User: The target is a DUF3024 domain-containing protein from Paenibacillus.

Target sequence: MDDFTKKRIQKIMDHYTENAVPEHVKSQMKISYKIRGNHVTLIEERQAFQSDKWVQLPVAQFRMDEKVWKVYWQDSKGKWYYIDDIDPNEDFETQLKIVDEGHNGMFWG

Starting antibody Fv, numbered sequentially along each chain: VH: QVQLVQSGAEVKKPGSSVKVSCKASGGITTGDRVEYSWVRQAPGQGLEWMGGIIPILGSANYAQKFQGRVTITADESTSTAYMELSSLRSEDTAVYYCARLHLKHVDLVWGQGTTVTVSS VL: DIQMTQSPSSVSTSVGDRVTITCRASQDIKKALAWYQQKPGKAPKLLIYDADKLQSGVPSRFSGSGSGTDFTLTISTLQPEDFATYYCQQMFSPVMTFGGGTKVDIK

All structures and binding changes here are computed predictions, not measurements.

What happens in the first trial, heavy-chain S59Y + light-chain F92T?

Advisor: Heavy-chain S59 grazes target F49, and light-chain F92 makes a backbone hydrogen bond to target S27. The pair is predicted to be neutral, so the starting design remains the parent. The tyrosine packs against target A48 and F49 and hydrogen-bonds to the backbone of Q47 and F49, while the threonine keeps the S27 bond. Losing the contact between light-chain P94 and target Q28 may offset the gains.

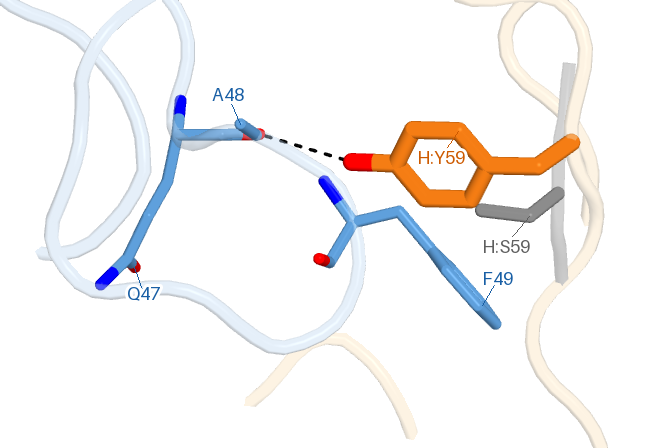
Heavy-chain S59Y near target Q47, A48 and F49, with old side chains gray, new ones orange and target residues blue. Dashes in these pictures mark polar contacts in a single prediction; the discussion ignores those that don't recur across predictions.

User: What about heavy-chain S59G + light-chain Y49F?

Advisor: The serine skims target F49, and the tyrosine skims target H24. The ranking is essentially unchanged, and the parent stays. Glycine still brushes F49, while the new phenylalanine has no steady contact, so neither lost hydroxyl seems important.

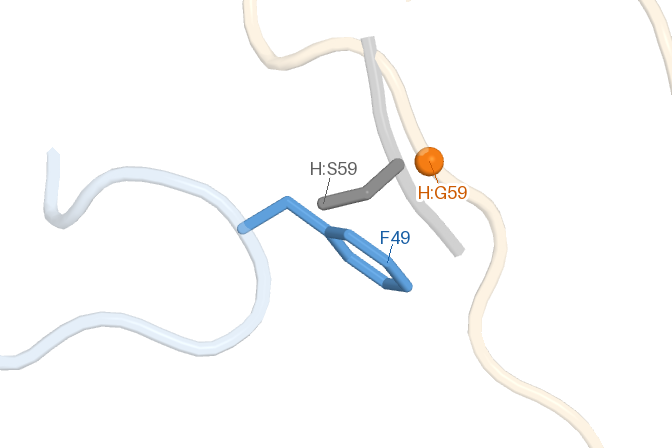
Heavy-chain S59G beside target F49.

User: And heavy-chain S59I + N61H?

Advisor: Both residues face target F49, S59 lightly and N61 packed against it. This variant ranks far lower and is dropped. It has no reliable pose to read contacts from. Position 59 has already accepted tyrosine, so bulk there is an unlikely explanation by itself.

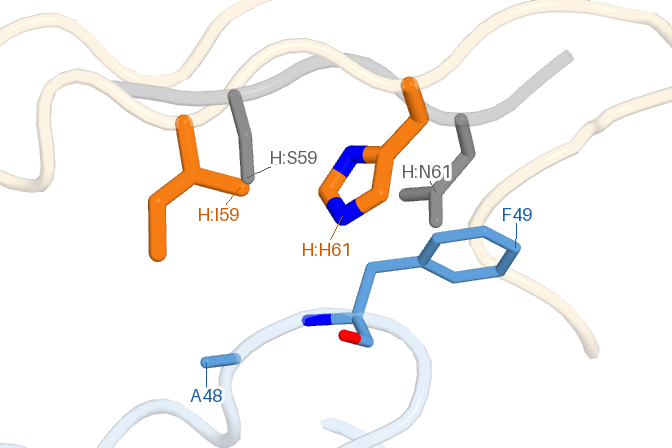
Heavy-chain S59I and N61H with target A48 and F49.

User: How does heavy-chain G31Q + N61V do?

Advisor: G31 lies at the fringe of target G109, and N61 rests on target F49. The predicted effect is neutral, leaving the parent in place. Glutamine reaches target S76 and valine keeps the F49 contact, which suggests that position 61 needs no polar group. Nearby gains and losses appear to cancel.

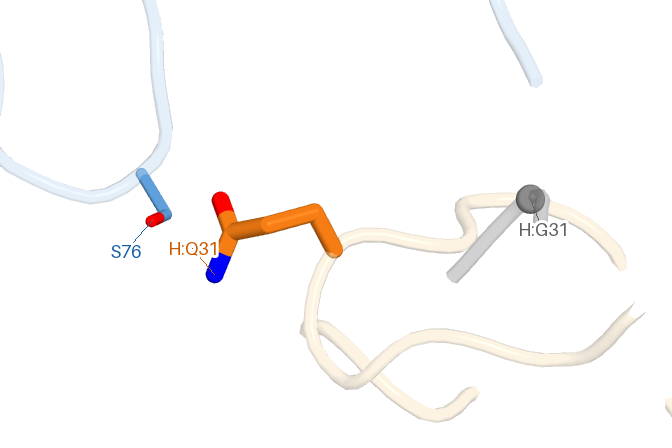
Heavy-chain G31Q and target S76, with the old binder laid onto the new pose.

User: What does heavy-chain L57W + L103E do?

Advisor: Heavy-chain L57 packs against target R46 and V55, while L103 contacts target V25 and makes a backbone hydrogen bond to H24. The replacements are predicted to destabilize the complex severely and are discarded. No dependable pose emerges. Tryptophan may crowd its site, or glutamate may pay for burying a charge beside a valine.

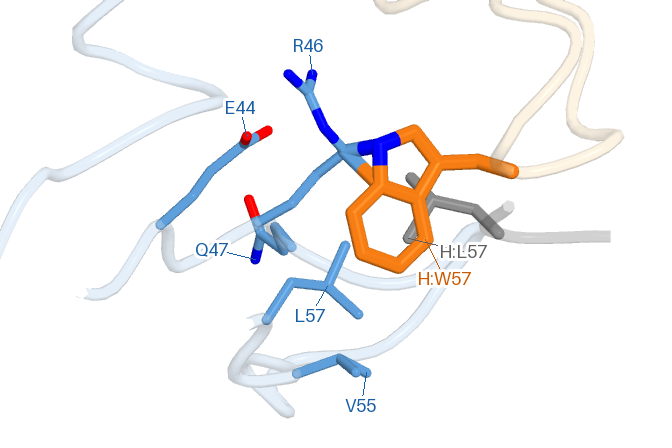
Heavy-chain L57W among target E44, R46, Q47, V55 and L57.

User: What about heavy-chain P55R + light-chain V95A?

Advisor: Neither original residue has a steady target contact. The variant ranks level with the parent, which is retained. Neither new side chain engages the target either, probably explaining why the effect is negligible despite some rearranged contacts elsewhere.

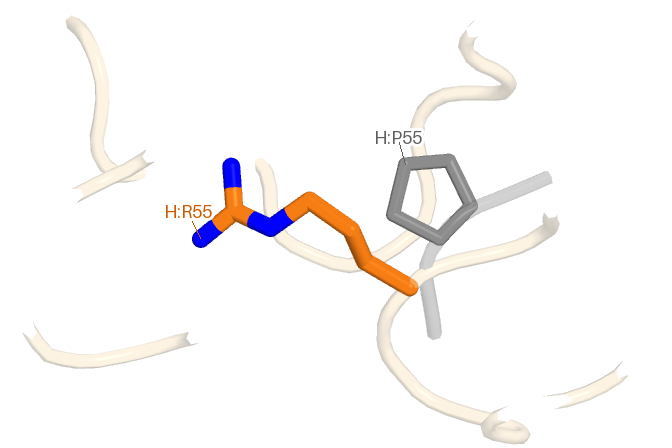
Heavy-chain P55R, with no target residue close enough to be drawn.

User: What happens with heavy-chain K104I + H105V?

Advisor: In CDR-H3, K104 forms a salt bridge with target D100 and packs against P22 and W108. H105 hydrogen-bonds to the target's D100 backbone and contacts E101 and W108. The variant is expected to be a much stronger binder and becomes the parent.

The pose shifts, with isoleucine against target I31 and W108 and valine against E101. Heavy-chain E35 gains a hydrogen bond to target H24, and heavy-chain I56 meets target R46. Burying nonpolar surface near W108 plausibly outweighs the lost polar bonds, though neither replacement can be credited alone.

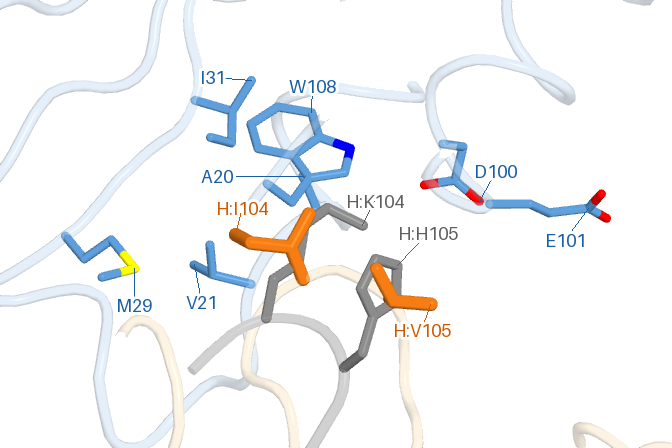
Heavy-chain K104I and H105V with target A20, V21, M29, I31, D100, E101 and W108.

User: How about heavy-chain G58D + light-chain F92I?

Advisor: In this parent, the glycine brushes target F49 and Q50, and the phenylalanine lies against target E23. The pair is predicted to be neutral and is not kept. Aspartate packs on F49 and isoleucine preserves the E23 contact, so an aromatic ring seems optional at light-chain 92.

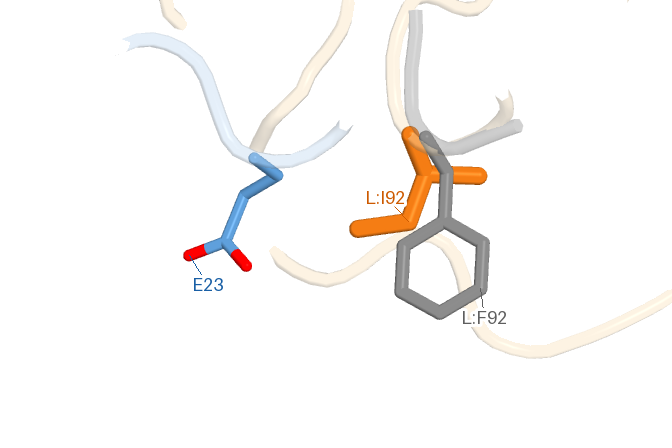
Light-chain F92I beside target E23.

User: And heavy-chain G31I + H102V?

Advisor: G31 makes only glancing contact with target G109, whereas H102 packs against target W108 and hydrogen-bonds to its backbone. This is predicted to be strongly deleterious, so the parent stands. Isoleucine finds no steady partner. Valine touches W108 and G109 but cannot make the side-chain hydrogen bond, a likely cost. The pose also moves, breaking the bond from heavy-chain E35 to target H24.

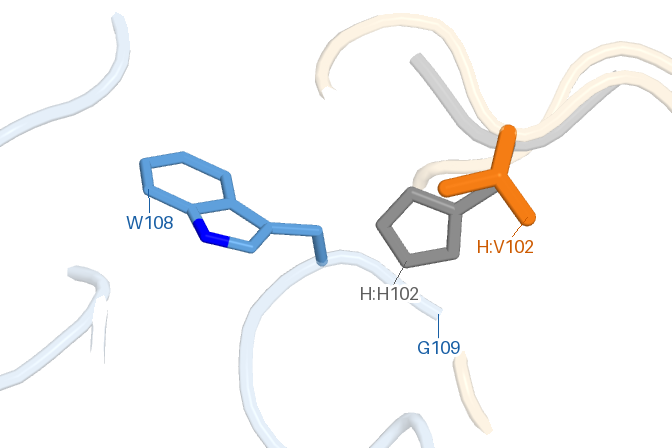
Heavy-chain H102V with target W108 and G109, the old binder laid onto the new pose.

User: What about heavy-chain I104V + light-chain F92P?

Advisor: The isoleucine sits against target I31 and W108, and the phenylalanine against target E23. A far weaker binder is expected, and the pair is rejected. With no trustworthy pose, the cause is uncertain. Valine may underfill the hydrophobic site, or proline may distort CDR-L3.

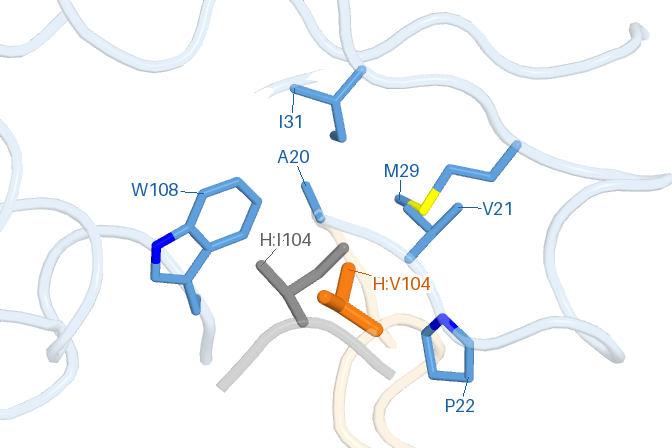
Heavy-chain I104V among target A20, V21, P22, M29, I31 and W108.

User: How does heavy-chain L101F + V105L fare?

Advisor: L101 grazes target P22 and H24, and V105 packs against target E101. The result ranks far below the parent and is set aside. Phenylalanine makes no steady contact, and leucine lies on target W108 instead of E101. The larger side chains may push the antibody out of register, since the pose shifts and heavy-chain E35 and I56 lose target H24 and R46, respectively.

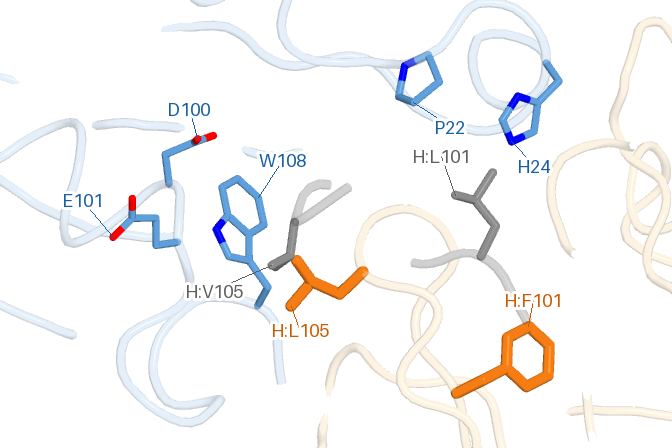
Heavy-chain L101F and V105L with target P22, H24, D100, E101 and W108.

User: What does heavy-chain I56N + S59G do?

Advisor: I56 packs against target R46, and S59 now just reaches target Q28. The pair is predicted to destabilize the complex and is not adopted. Asparagine leaves R46 and only brushes target F49, while glycine has no steady contact. Even a new salt bridge from heavy-chain D32 to target R46 does not compensate. Lost isoleucine packing is the likelier cause, as S59G was tolerated in the earlier parent.

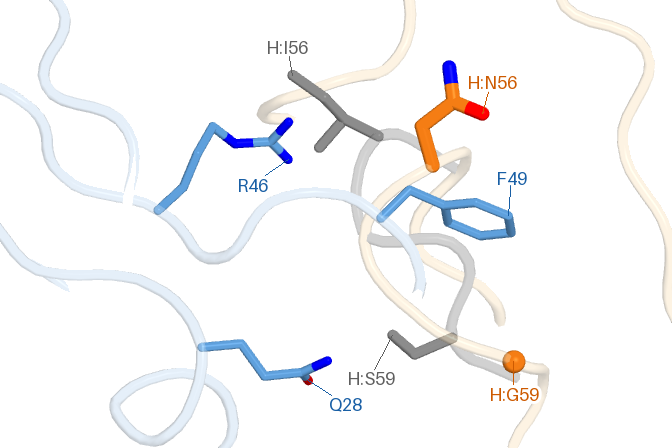
Heavy-chain I56N and S59G with target Q28, R46 and F49.

User: And heavy-chain D32N + light-chain M96F?

Advisor: The aspartate has no steady target contact, and the methionine lies against target H24. Together these replacements are predicted to be beneficial, making this the new parent. Asparagine packs against target G109, and phenylalanine takes over the H24 contact. G109 ends the target chain, so removing a negative charge near its carboxylate may help, as may an aromatic partner for H24. Their shares cannot be separated.

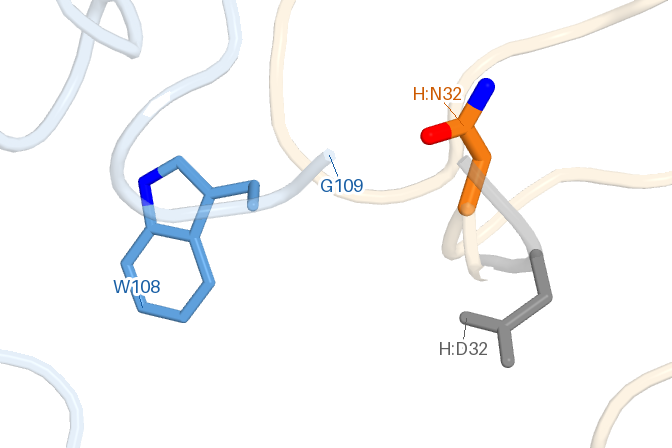
Heavy-chain D32N near target W108 and G109.

User: What about heavy-chain H102E + light-chain A32H?

Advisor: Heavy-chain H102 packs on target W108 and bonds to the backbone of both W108 and G109. Light-chain A32 lightly touches target E23. This variant is expected to be a weaker binder, so the parent is kept. Glutamate loses the steady contacts at 102, perhaps because it cannot donate hydrogen bonds. The new histidine packs on E23, but light-chain K30 loses its salt bridge to that residue.

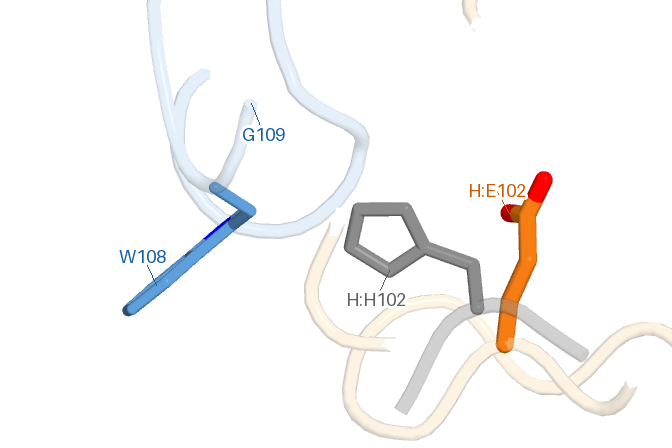
Heavy-chain H102E with target W108 and G109.

User: How about heavy-chain H102P + light-chain F92L?

Advisor: The histidine holds target W108 and G109, and the phenylalanine contacts target E23. The pair is predicted to be highly deleterious and is discarded. Leucine maintains the E23 contact, but proline only skims W108 and loses the hydrogen bonds. That points toward position 102, especially since isoleucine was tolerated at light-chain 92.

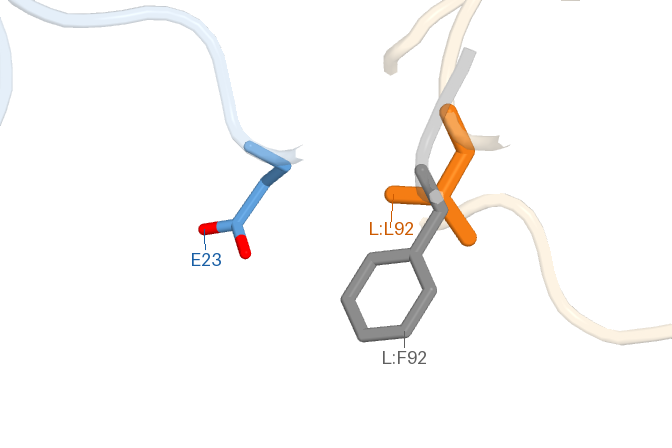
Light-chain F92L next to target E23.

User: What happens with heavy-chain T30S + R33H?

Advisor: T30 has no steady contact, while R33 packs against target E44 and W108 and forms a salt bridge with E44. The ranking barely moves, and the parent stays. Serine grazes target G109. Histidine packs against target M29, E44 and W108, and hydrogen-bonds to E44 and the backbone of W108 and G109, apparently making up for the salt bridge.

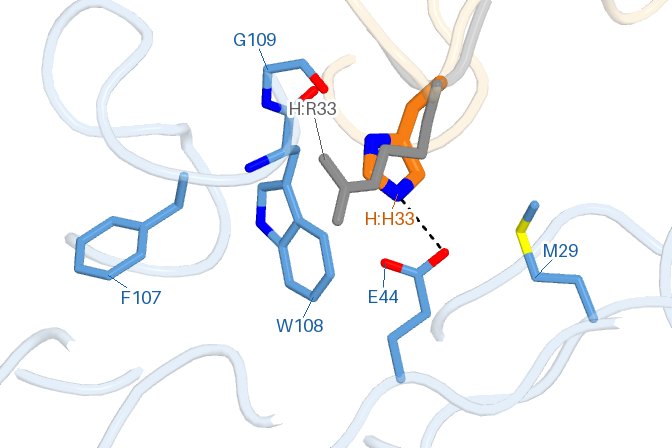
Heavy-chain R33H among target M29, E44, F107, W108 and G109.

User: And light-chain K30L + A32S?

Advisor: K30 packs against target E23 and forms a salt bridge with it, and A32 brushes the same residue. The replacements are predicted to be neutral and are not carried forward. Leucine retains the packing and serine the light touch, suggesting that this salt bridge contributes little.

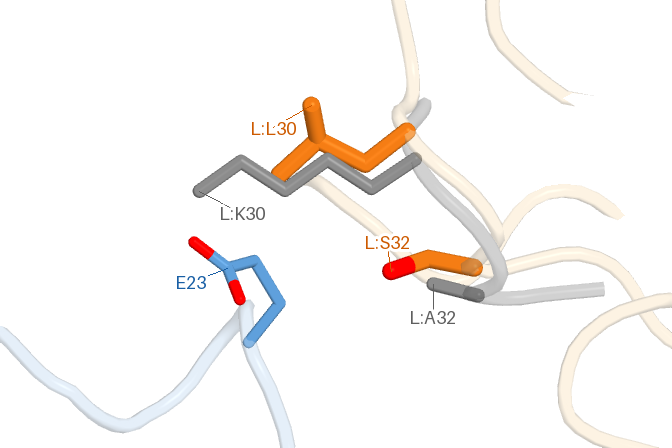
Light-chain K30L and A32S beside target E23.

User: What about heavy-chain R33H + P55L?

Advisor: R33 has its salt bridge to target E44 and its packing on E44 and W108, while P55 grazes target F49. This pair is predicted to stabilize the complex and becomes the parent. Histidine again bonds to E44 and the backbone of W108 and G109, and heavy-chain N32 gains a backbone hydrogen bond with target G109. Leucine still only grazes F49. Because R33H was neutral alongside T30S, P55L may help indirectly by reshaping CDR-H2, but its own contacts do not explain the gain.

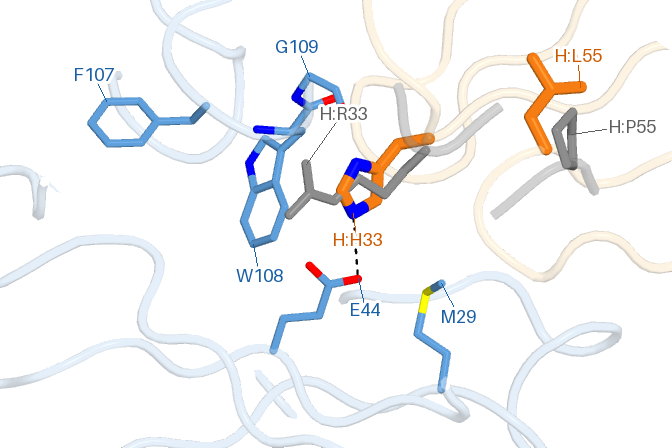
Heavy-chain R33H and P55L, with target M29, E44, F107, W108 and G109.

User: Which design is best overall, and what does this target want?

Advisor: That latest parent is best, and is expected to be a much stronger binder than the start. It carries heavy-chain D32N + R33H + P55L + K104I + H105V and light-chain M96F.

Final sequence: VH: QVQLVQSGAEVKKPGSSVKVSCKASGGITTGNHVEYSWVRQAPGQGLEWMGGIILILGSANYAQKFQGRVTITADESTSTAYMELSSLRSEDTAVYYCARLHLIVVDLVWGQGTTVTVSS VL: DIQMTQSPSSVSTSVGDRVTITCRASQDIKKALAWYQQKPGKAPKLLIYDADKLQSGVPSRFSGSGSGTDFTLTISTLQPEDFATYYCQQMFSPVFTFGGGTKVDIK

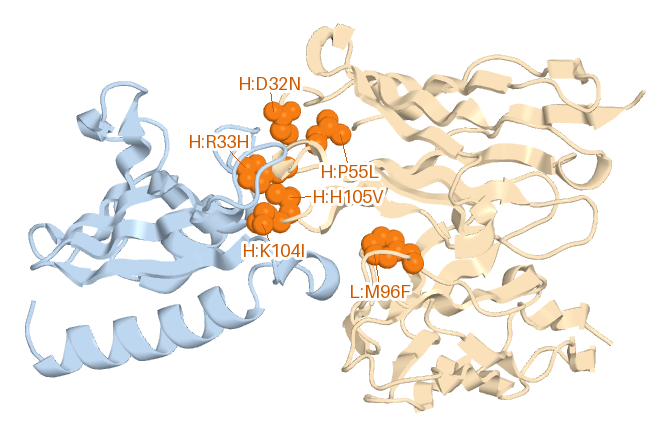
The final complex, with the target pale blue, the binder pale orange and side chains that differ from the start as orange spheres.

The predictions favor a close grip on target W108 and G109. Heavy-chain H33 and H102 supply both packing and backbone-directed hydrogen bonds, with neutral N32 alongside. Hydrophobic heavy-chain I104 against target W108 and compact V105 against target E101 are preferred to the original polar pair.

Around target H24, the favored arrangement is a hydrogen bond from heavy-chain E35 and aromatic packing from light-chain F96. Target R46 appears to suit a nonpolar neighbor such as heavy-chain I56. Contacts with target E23 are more forgiving, and salt bridges are not automatically an advantage.

The predictions argue against replacing heavy-chain H102, shrinking I104, enlarging L101 and V105 together, making I56 polar, or combining L57W with L103E or S59I with N61H. Each warning comes from paired replacements, so the blame on any single position remains an inference.